Interviewer: The target is a DUF5615 family PIN-like protein.

Target sequence: MSNDKLKILVDEMDDGMDDKLRKIGYDAFSVKKLRSEGKKLHTDYSIINYARENSMILVTRDTENGMACKENNLPYILLDNDEIFKIVVEKLKQF

Starting binder: SPVTEDEARELIAAARDPSITSALDLIDVFLRLYLYALGNRWEVSGKAVRRLGIHMRQGADAPVDEVRFYAQLMGRQVRRRIEAQ

This is the structural model for those sequences.
Amino acid sequence: MSNDKLKILVDEMDDGMDDKLRKIGYDAFSVKKLRSEGKKLHTDYSIINYARENSMILVTRDTENGMACKENNLPYILLDNDEIFKIVVEKLKQF
Amino acid sequence: SPVTEDEARELIAAARDPSITSALDLIDVFLRLYLYALGNRWEVSGKAVRRLGIHMRQGADAPVDEVRFYAQLMGRQVRRRIEAQ
């Protein structure tokens, strides 16, 4: 029926979020930790391709990596400056 | 001669065309898109410029899917600037 556990790959800037996500039940990985373990994840292409090959949702702050995922119909969460600005504006409505 | 806006749009489409499988052809698409951006004095991703240099040195041995990835990145940056005008 459905995947019992979502697999997540966090980009290098969000290293540490993988630990937090695992604590709440996600199968999460970090580009930085995978690289330190010997995975050849030194380019944006290799990171996105790794996420695709392993059926992972990429969490990234890089707009171009988000757009590449969108163009290839790959699941992603993009937290670039434009997305962060939208969140700030929405929260400002509460004041 | 300088790349025209119509030629730039054709290059953007070429980067997305799966029937183009030549690494050298895709490097040429990538390079021409970069030169179009440079001629318009648009800032482009430093990562993309570095990858262009690497792929040009690799030549025919460049990994086609990776070259296409970065040609598409350059194409998106060019398209955004064209549409912002």
């Amino acid at each position: 029926m459905s995947n019992d556990k979502l697999k997540i790959l966090v980009d290098e800037m969000d290293d540490g979020m993988d630990d937090k996500l695992r604590k709440i039940g996600y199968d999460a990985f970090s580009v930085k930790k995978l690289r330190s373990e010997g995975k050849k994840l030194h380019t944006d292409y290799s990171i996105i391709n790794y996420a695709r090959e392993n059926s992972m949702i990429l969490v990234t702050r890089d707009t171009e990596n988000g757009m590449a995922c969108k163009e290839n119909n790959l699941p992603y969460i993009l937290l670039d400056n434009d997305e962060i600005f939208k969140i700030v504006v929405e929260k400002l409505k509460q004041f | 001669s300088p790349v025209t806006e119509d030629e730039a749009r054709e290059l953007i489409a070429a980067a997305r065309d799966p029937s183009i499988t030549s690494a050298l052809d895709l490097i040429d698409v990538f390079l021409r898109l970069y030169l179009y951006a440079l001629g318009n004095r648009w800032e482009v991703s430093g990562k993309a410029v570095r990858r262009l240099g690497i792929h040009m040195r690799q030549g025919a041995d460049a990994p086609v899917d990776e070259v296409r990835f970065y040609a598409q990145l350059m194409g998106r940056q060019v398209r955004r600037r064209i549409e912002a005008q």

Designer: All structures and binding effects here are computed predictions, and none is a measurement.

Interviewer: Tighter or looser binding after Y70F?

Designer: Far looser, by prediction, so the starting design stays the incumbent. Binder Tyr70, on helix 4, rests against target Tyr45 and hydrogen-bonds to the backbone of Asp44 and Tyr45. Phenylalanine keeps the ring but lacks the hydroxyl, and the variant has no reliable bound pose. That suggests the hydroxyl anchors the binder.

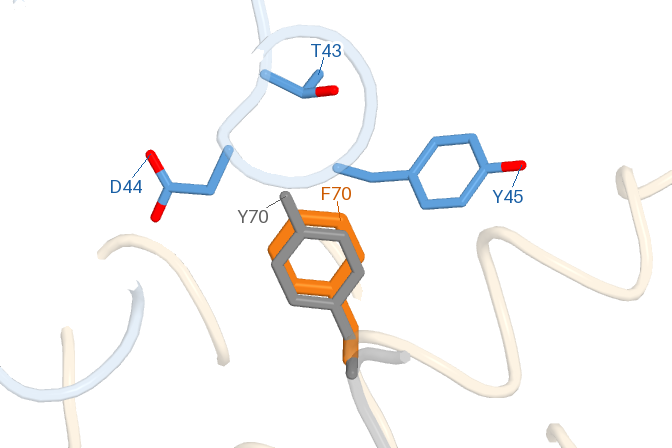
Y70F near target Thr43, Asp44 and Tyr45, with the old side chain gray, the new one orange and target residues blue. These views use one predicted model apiece and draw its polar contacts as dashes; the text counts only contacts that most of the models share.

Interviewer: Do K47R, E66K and F69L together make a weaker binder?

Designer: Yes, a much weaker one in the prediction. Binder Lys47, on helix 3, forms salt bridges with target Asp44 and Asp62. On helix 4, Glu66 lies against target Tyr45, and Phe69 against Asp44, Tyr45, Ile48 and Ala68. The variant cannot be placed with confidence, and no single edit can be blamed.

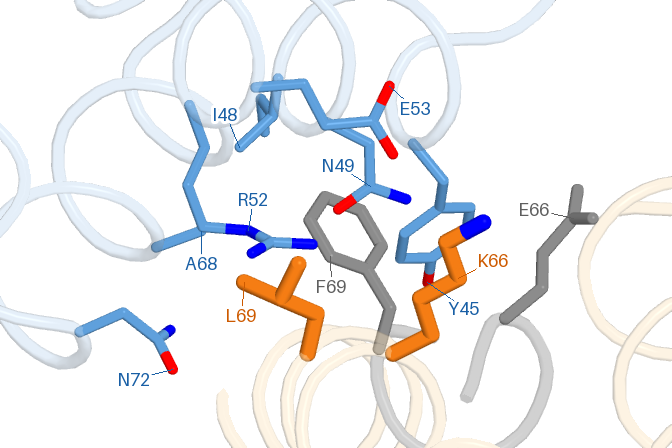
F69L and E66K with target Tyr45, Ile48, Asn49, Arg52, Glu53, Ala68 and Asn72.

Interviewer: Would D65L hurt the binder's grip?

Designer: Yes, it is expected to weaken it greatly. Binder Asp65, on helix 4, sits against target Tyr45. Leucine might seem a natural partner for an aromatic ring, yet no dependable pose emerges. Perhaps the position needs something short or polar.

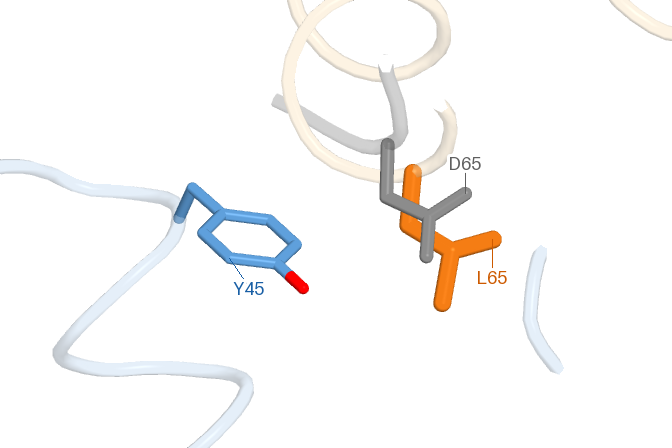
D65L beside target Tyr45.

Interviewer: Is Q77R good or bad for binding?

Designer: Bad: predicted affinity drops. Binder Gln77, on helix 4, only grazes target Glu64. Arginine could in principle pair with that acid, but the pose becomes uncertain. The contacts don't explain the loss.

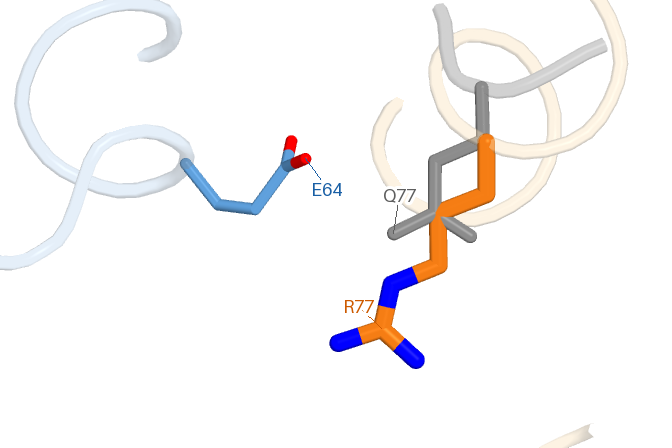
Q77R near target Glu64.

Interviewer: What is the expected effect of F69M?

Designer: It is expected to diminish binding sharply, with no trustworthy pose. The ring of binder Phe69 spans target Asp44, Tyr45, Ile48 and Ala68. Methionine is also hydrophobic, but a slim, flexible chain probably fills that space less well.

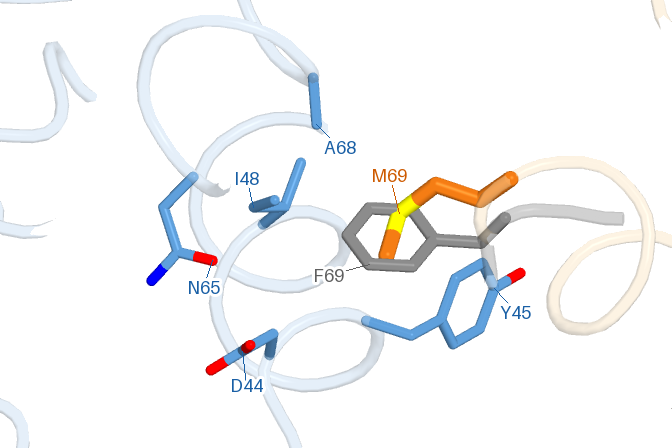
F69M among target Asp44, Tyr45, Ile48, Asn65 and Ala68.

Interviewer: Would K47E hurt how the binder sticks?

Designer: No, it is predicted to help, and this variant becomes the incumbent. The binder gives up the salt bridges from Lys47 to target Asp44 and Asp62, and its Leu73 loses touch with target Glu64. In exchange, Glu47 nestles against target Thr43 and Asp44 and hydrogen-bonds to the Asp44 backbone. That fit seems to outweigh having two negative charges close together.

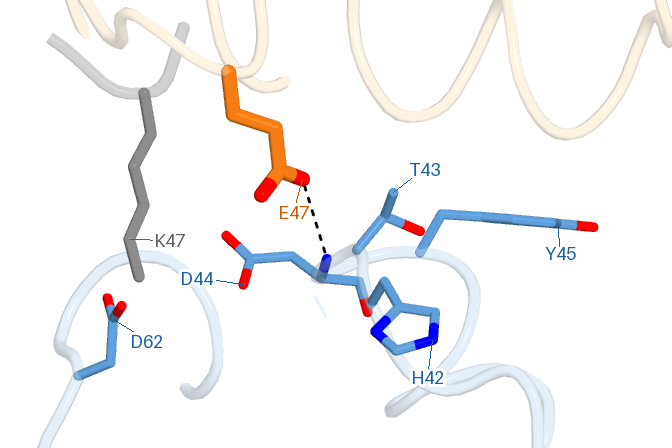
K47E with target His42, Thr43, Asp44, Tyr45 and Asp62.

Interviewer: Tighter or looser after P63D?

Designer: Neither, really, in the prediction, so the incumbent stands. Binder Pro63 sits in a loop with no lasting target contact. Aspartate there just brushes target Tyr45, apparently too lightly to matter.

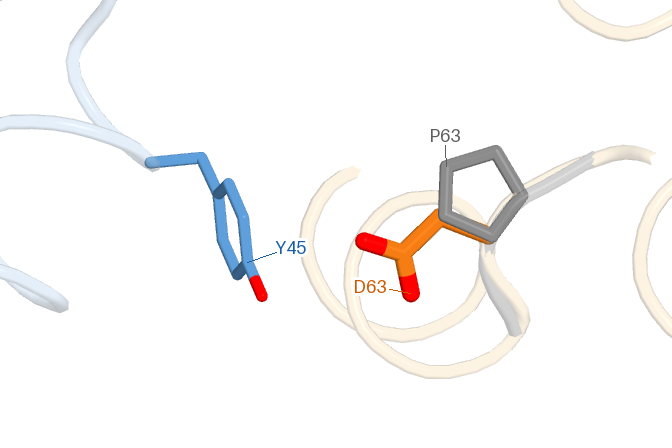
P63D near target Tyr45.

Interviewer: Does R16Y make this a weaker binder?

Designer: No, it is predicted to be stronger, and R16Y joins K47E in the incumbent. Binder Arg16, on helix 1, forms a salt bridge with target Glu71. Tyrosine instead hydrogen-bonds to that glutamate and lies against it, which may make a snugger fit. Elsewhere, binder Leu73 regains its contact with target Glu64, while Arg76 stops packing against Glu71.

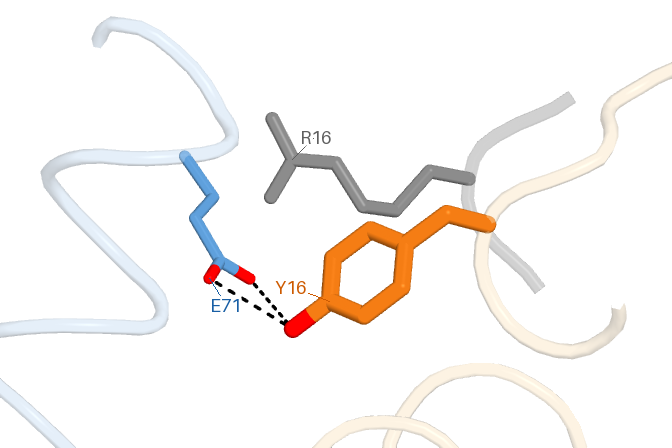
R16Y beside target Glu71.

Interviewer: Would L38Q hurt the grip?

Designer: No, modelled binding holds about steady, and the edit is not kept. Neither leucine nor glutamine at this helix 2 position makes a lasting target contact, which probably explains the indifference.

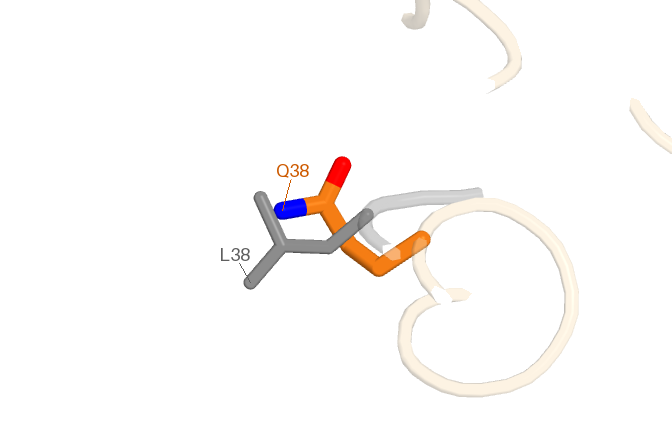
L38Q, with no target residue close enough to be drawn.

Interviewer: Is R80G good or bad for binding?

Designer: Bad: predicted affinity falls steeply. Binder Arg80, on helix 4, forms a salt bridge with target Glu64, which glycine cannot do. Binder Tyr70 also loses its hydrogen bond to the target's Asp44 backbone, and a new bridge from binder Arg79 to target Glu71 does not make up the loss. Glycine may loosen the helix as well.

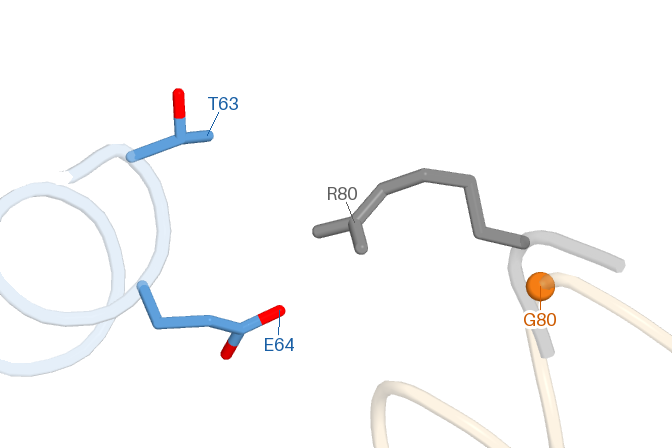
R80G near target Thr63 and Glu64.

Interviewer: What is the expected effect of M56R, P63D and L73R together?

Designer: They are expected to enhance binding, and all three enter the incumbent. On helix 4, binder Leu73 touches only target Glu64. Arg73 lies against both Glu64 and Asp44, forms a salt bridge with Asp44 and hydrogen-bonds to Asn65. Binder Arg76 also packs against target Glu71 again. Position 56, on helix 3, has no stable target contact before or after, and Asp63 only skims target Tyr45. The contacts point to Arg73, whose charge suits these acidic surroundings, but the trial does not isolate it.

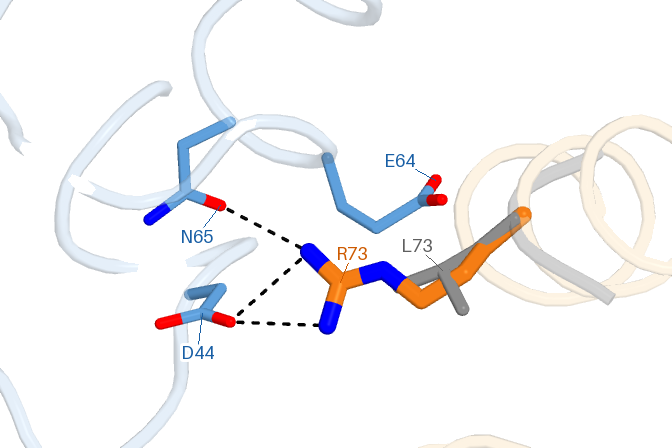
L73R with target Asp44, Glu64 and Asn65.

Interviewer: Would F69M hurt how this incumbent sticks?

Designer: Yes, it is predicted to hurt badly. This time there is a pose to inspect: binder Met69 keeps the contacts with target Asp44, Tyr45 and Ala68 but misses Ile48. Binder Glu47 also loses its hold on target Thr43 and Asp44. The ring seems both to cover the patch and to seat the binder for neighboring contacts.

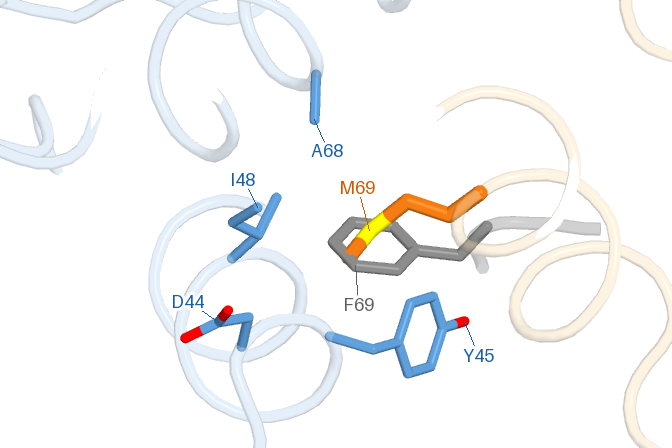
F69M with target Asp44, Tyr45, Ile48 and Ala68.

Interviewer: Tighter or looser after D65S, E66L and R73Q?

Designer: Far looser, by prediction, with no credible pose. The edits replace binder Asp65 and Glu66, both against target Tyr45, and remove the charge that Arg73 offers target Asp44. Any of them could be responsible.

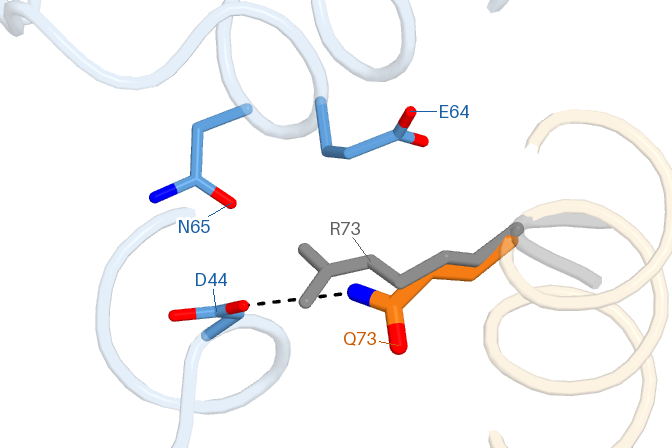
R73Q near target Asp44, Glu64 and Asn65.

Interviewer: Does E66K alone make a weaker binder?

Designer: Yes, much weaker in the model. Binder Lys66 still rests on target Tyr45, as the glutamate does, but binder Glu47 loses its packing against target Thr43 and Asp44 and its backbone hydrogen bond. The charge reversal may shift how the binder sits, though the contacts don't show how.

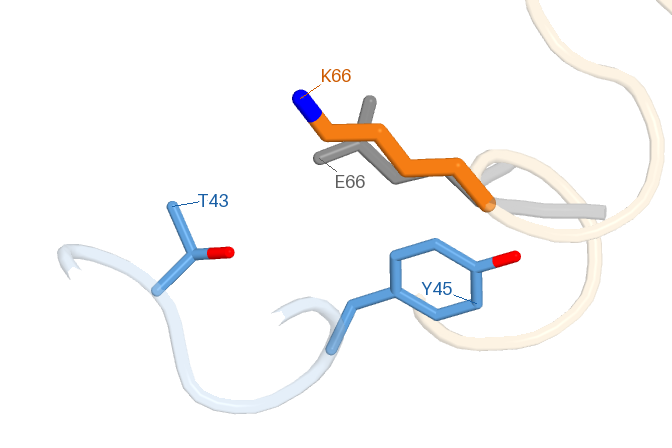
E66K with target Thr43 and Tyr45.

Interviewer: Would R76H hurt the grip?

Designer: Yes, it is expected to weaken it severely. Binder Arg76, on helix 4, forms salt bridges with target Glu64 and Glu71 and lies against Met67 and Glu71. Histidine keeps only the Met67 contact. Shorter and mostly uncharged, it presumably cannot link the two acids.

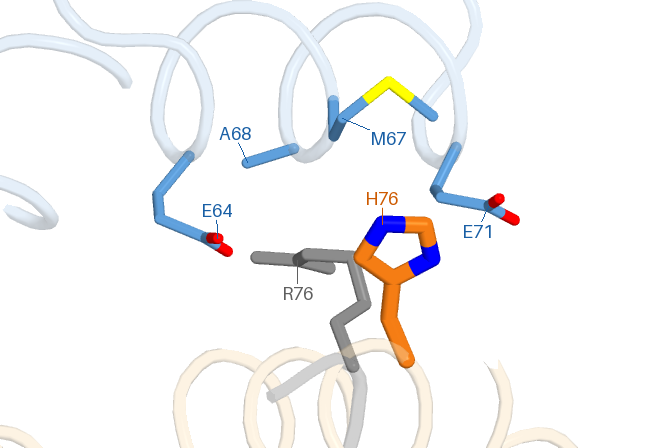
R76H among target Glu64, Met67, Ala68 and Glu71.

Interviewer: Are E47K, Y70P and R80E good or bad for binding?

Designer: Bad: predicted affinity plunges, and the pose is unresolved. The binder loses the side chains at 47 and 70 that hydrogen-bond to the target's backbone around Asp44, and its salt-bridge partner for target Glu64 becomes a like charge. Proline may also distort helix 4. These effects cannot be separated here.

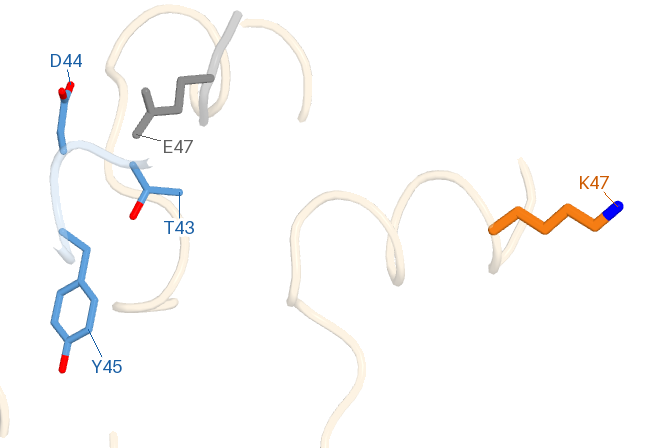
E47K near target Thr43, Asp44 and Tyr45, with the variant laid onto the earlier design's pose.

Interviewer: What is the expected effect of R73Y?

Designer: It is expected to diminish binding, so the incumbent stays. Binder Tyr73 still touches target Glu64, but the salt bridge and packing with Asp44 and the hydrogen bond to Asn65 are gone. Binder Gln77 gains a hydrogen bond to Glu64, which is not enough. This supports the idea that arginine's charge and reach matter here.

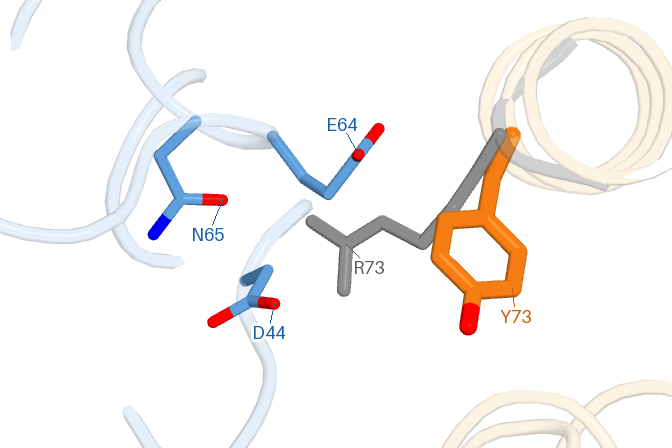
R73Y with target Asp44, Glu64 and Asn65.

Interviewer: Which design comes out best overall?

Designer: The one carrying R16Y, K47E, M56R, P63D and L73R. Its modelled interface is confident, and it is predicted to bind far better than the start.

Final binder: SPVTEDEARELIAAAYDPSITSALDLIDVFLRLYLYALGNRWEVSGEAVRRLGIHRRQGADADVDEVRFYAQRMGRQVRRRIEAQ

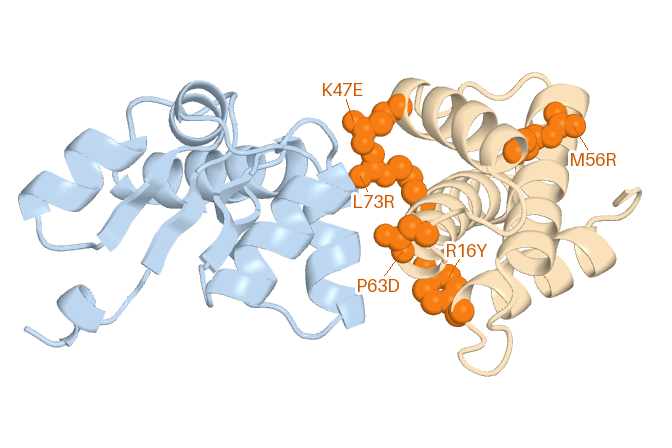
The whole final complex, with the target pale blue, the binder pale orange and the side chains that differ from the start as orange spheres.

Interviewer: So what does this target want from a binder?

Designer: The predictions favor an interface carried mainly by binder helix 4. Around target Tyr45, they favor Phe69, whose ring also reaches Ile48 and Ala68, and Tyr70, whose hydroxyl can meet the target's backbone. The acidic Asp65 and Glu66 complete that patch.

Farther along, they favor long, positive side chains facing the target's acids: Arg73 for Asp44, Arg76 for Glu64 and Glu71, and Arg80 for Glu64. Binder Arg79 also pairs with Glu71 in the final model, and Arg51 touches target Thr43, though neither is edited in any trial.

Opposite charge is not always preferred. At binder positions 16 and 47, the predictions favor tyrosine against target Glu71 and glutamate against Thr43 and Asp44, each trading salt bridging for packing and a hydrogen bond.

They disfavor losing the ring at binder position 69 or the hydroxyl at 70, leucine at 65, lysine at 66, replacing the arginines at 73, 76 or 80, and adding one at 77. The single edits at 38 and 63, which have little or no target contact, make little predicted difference.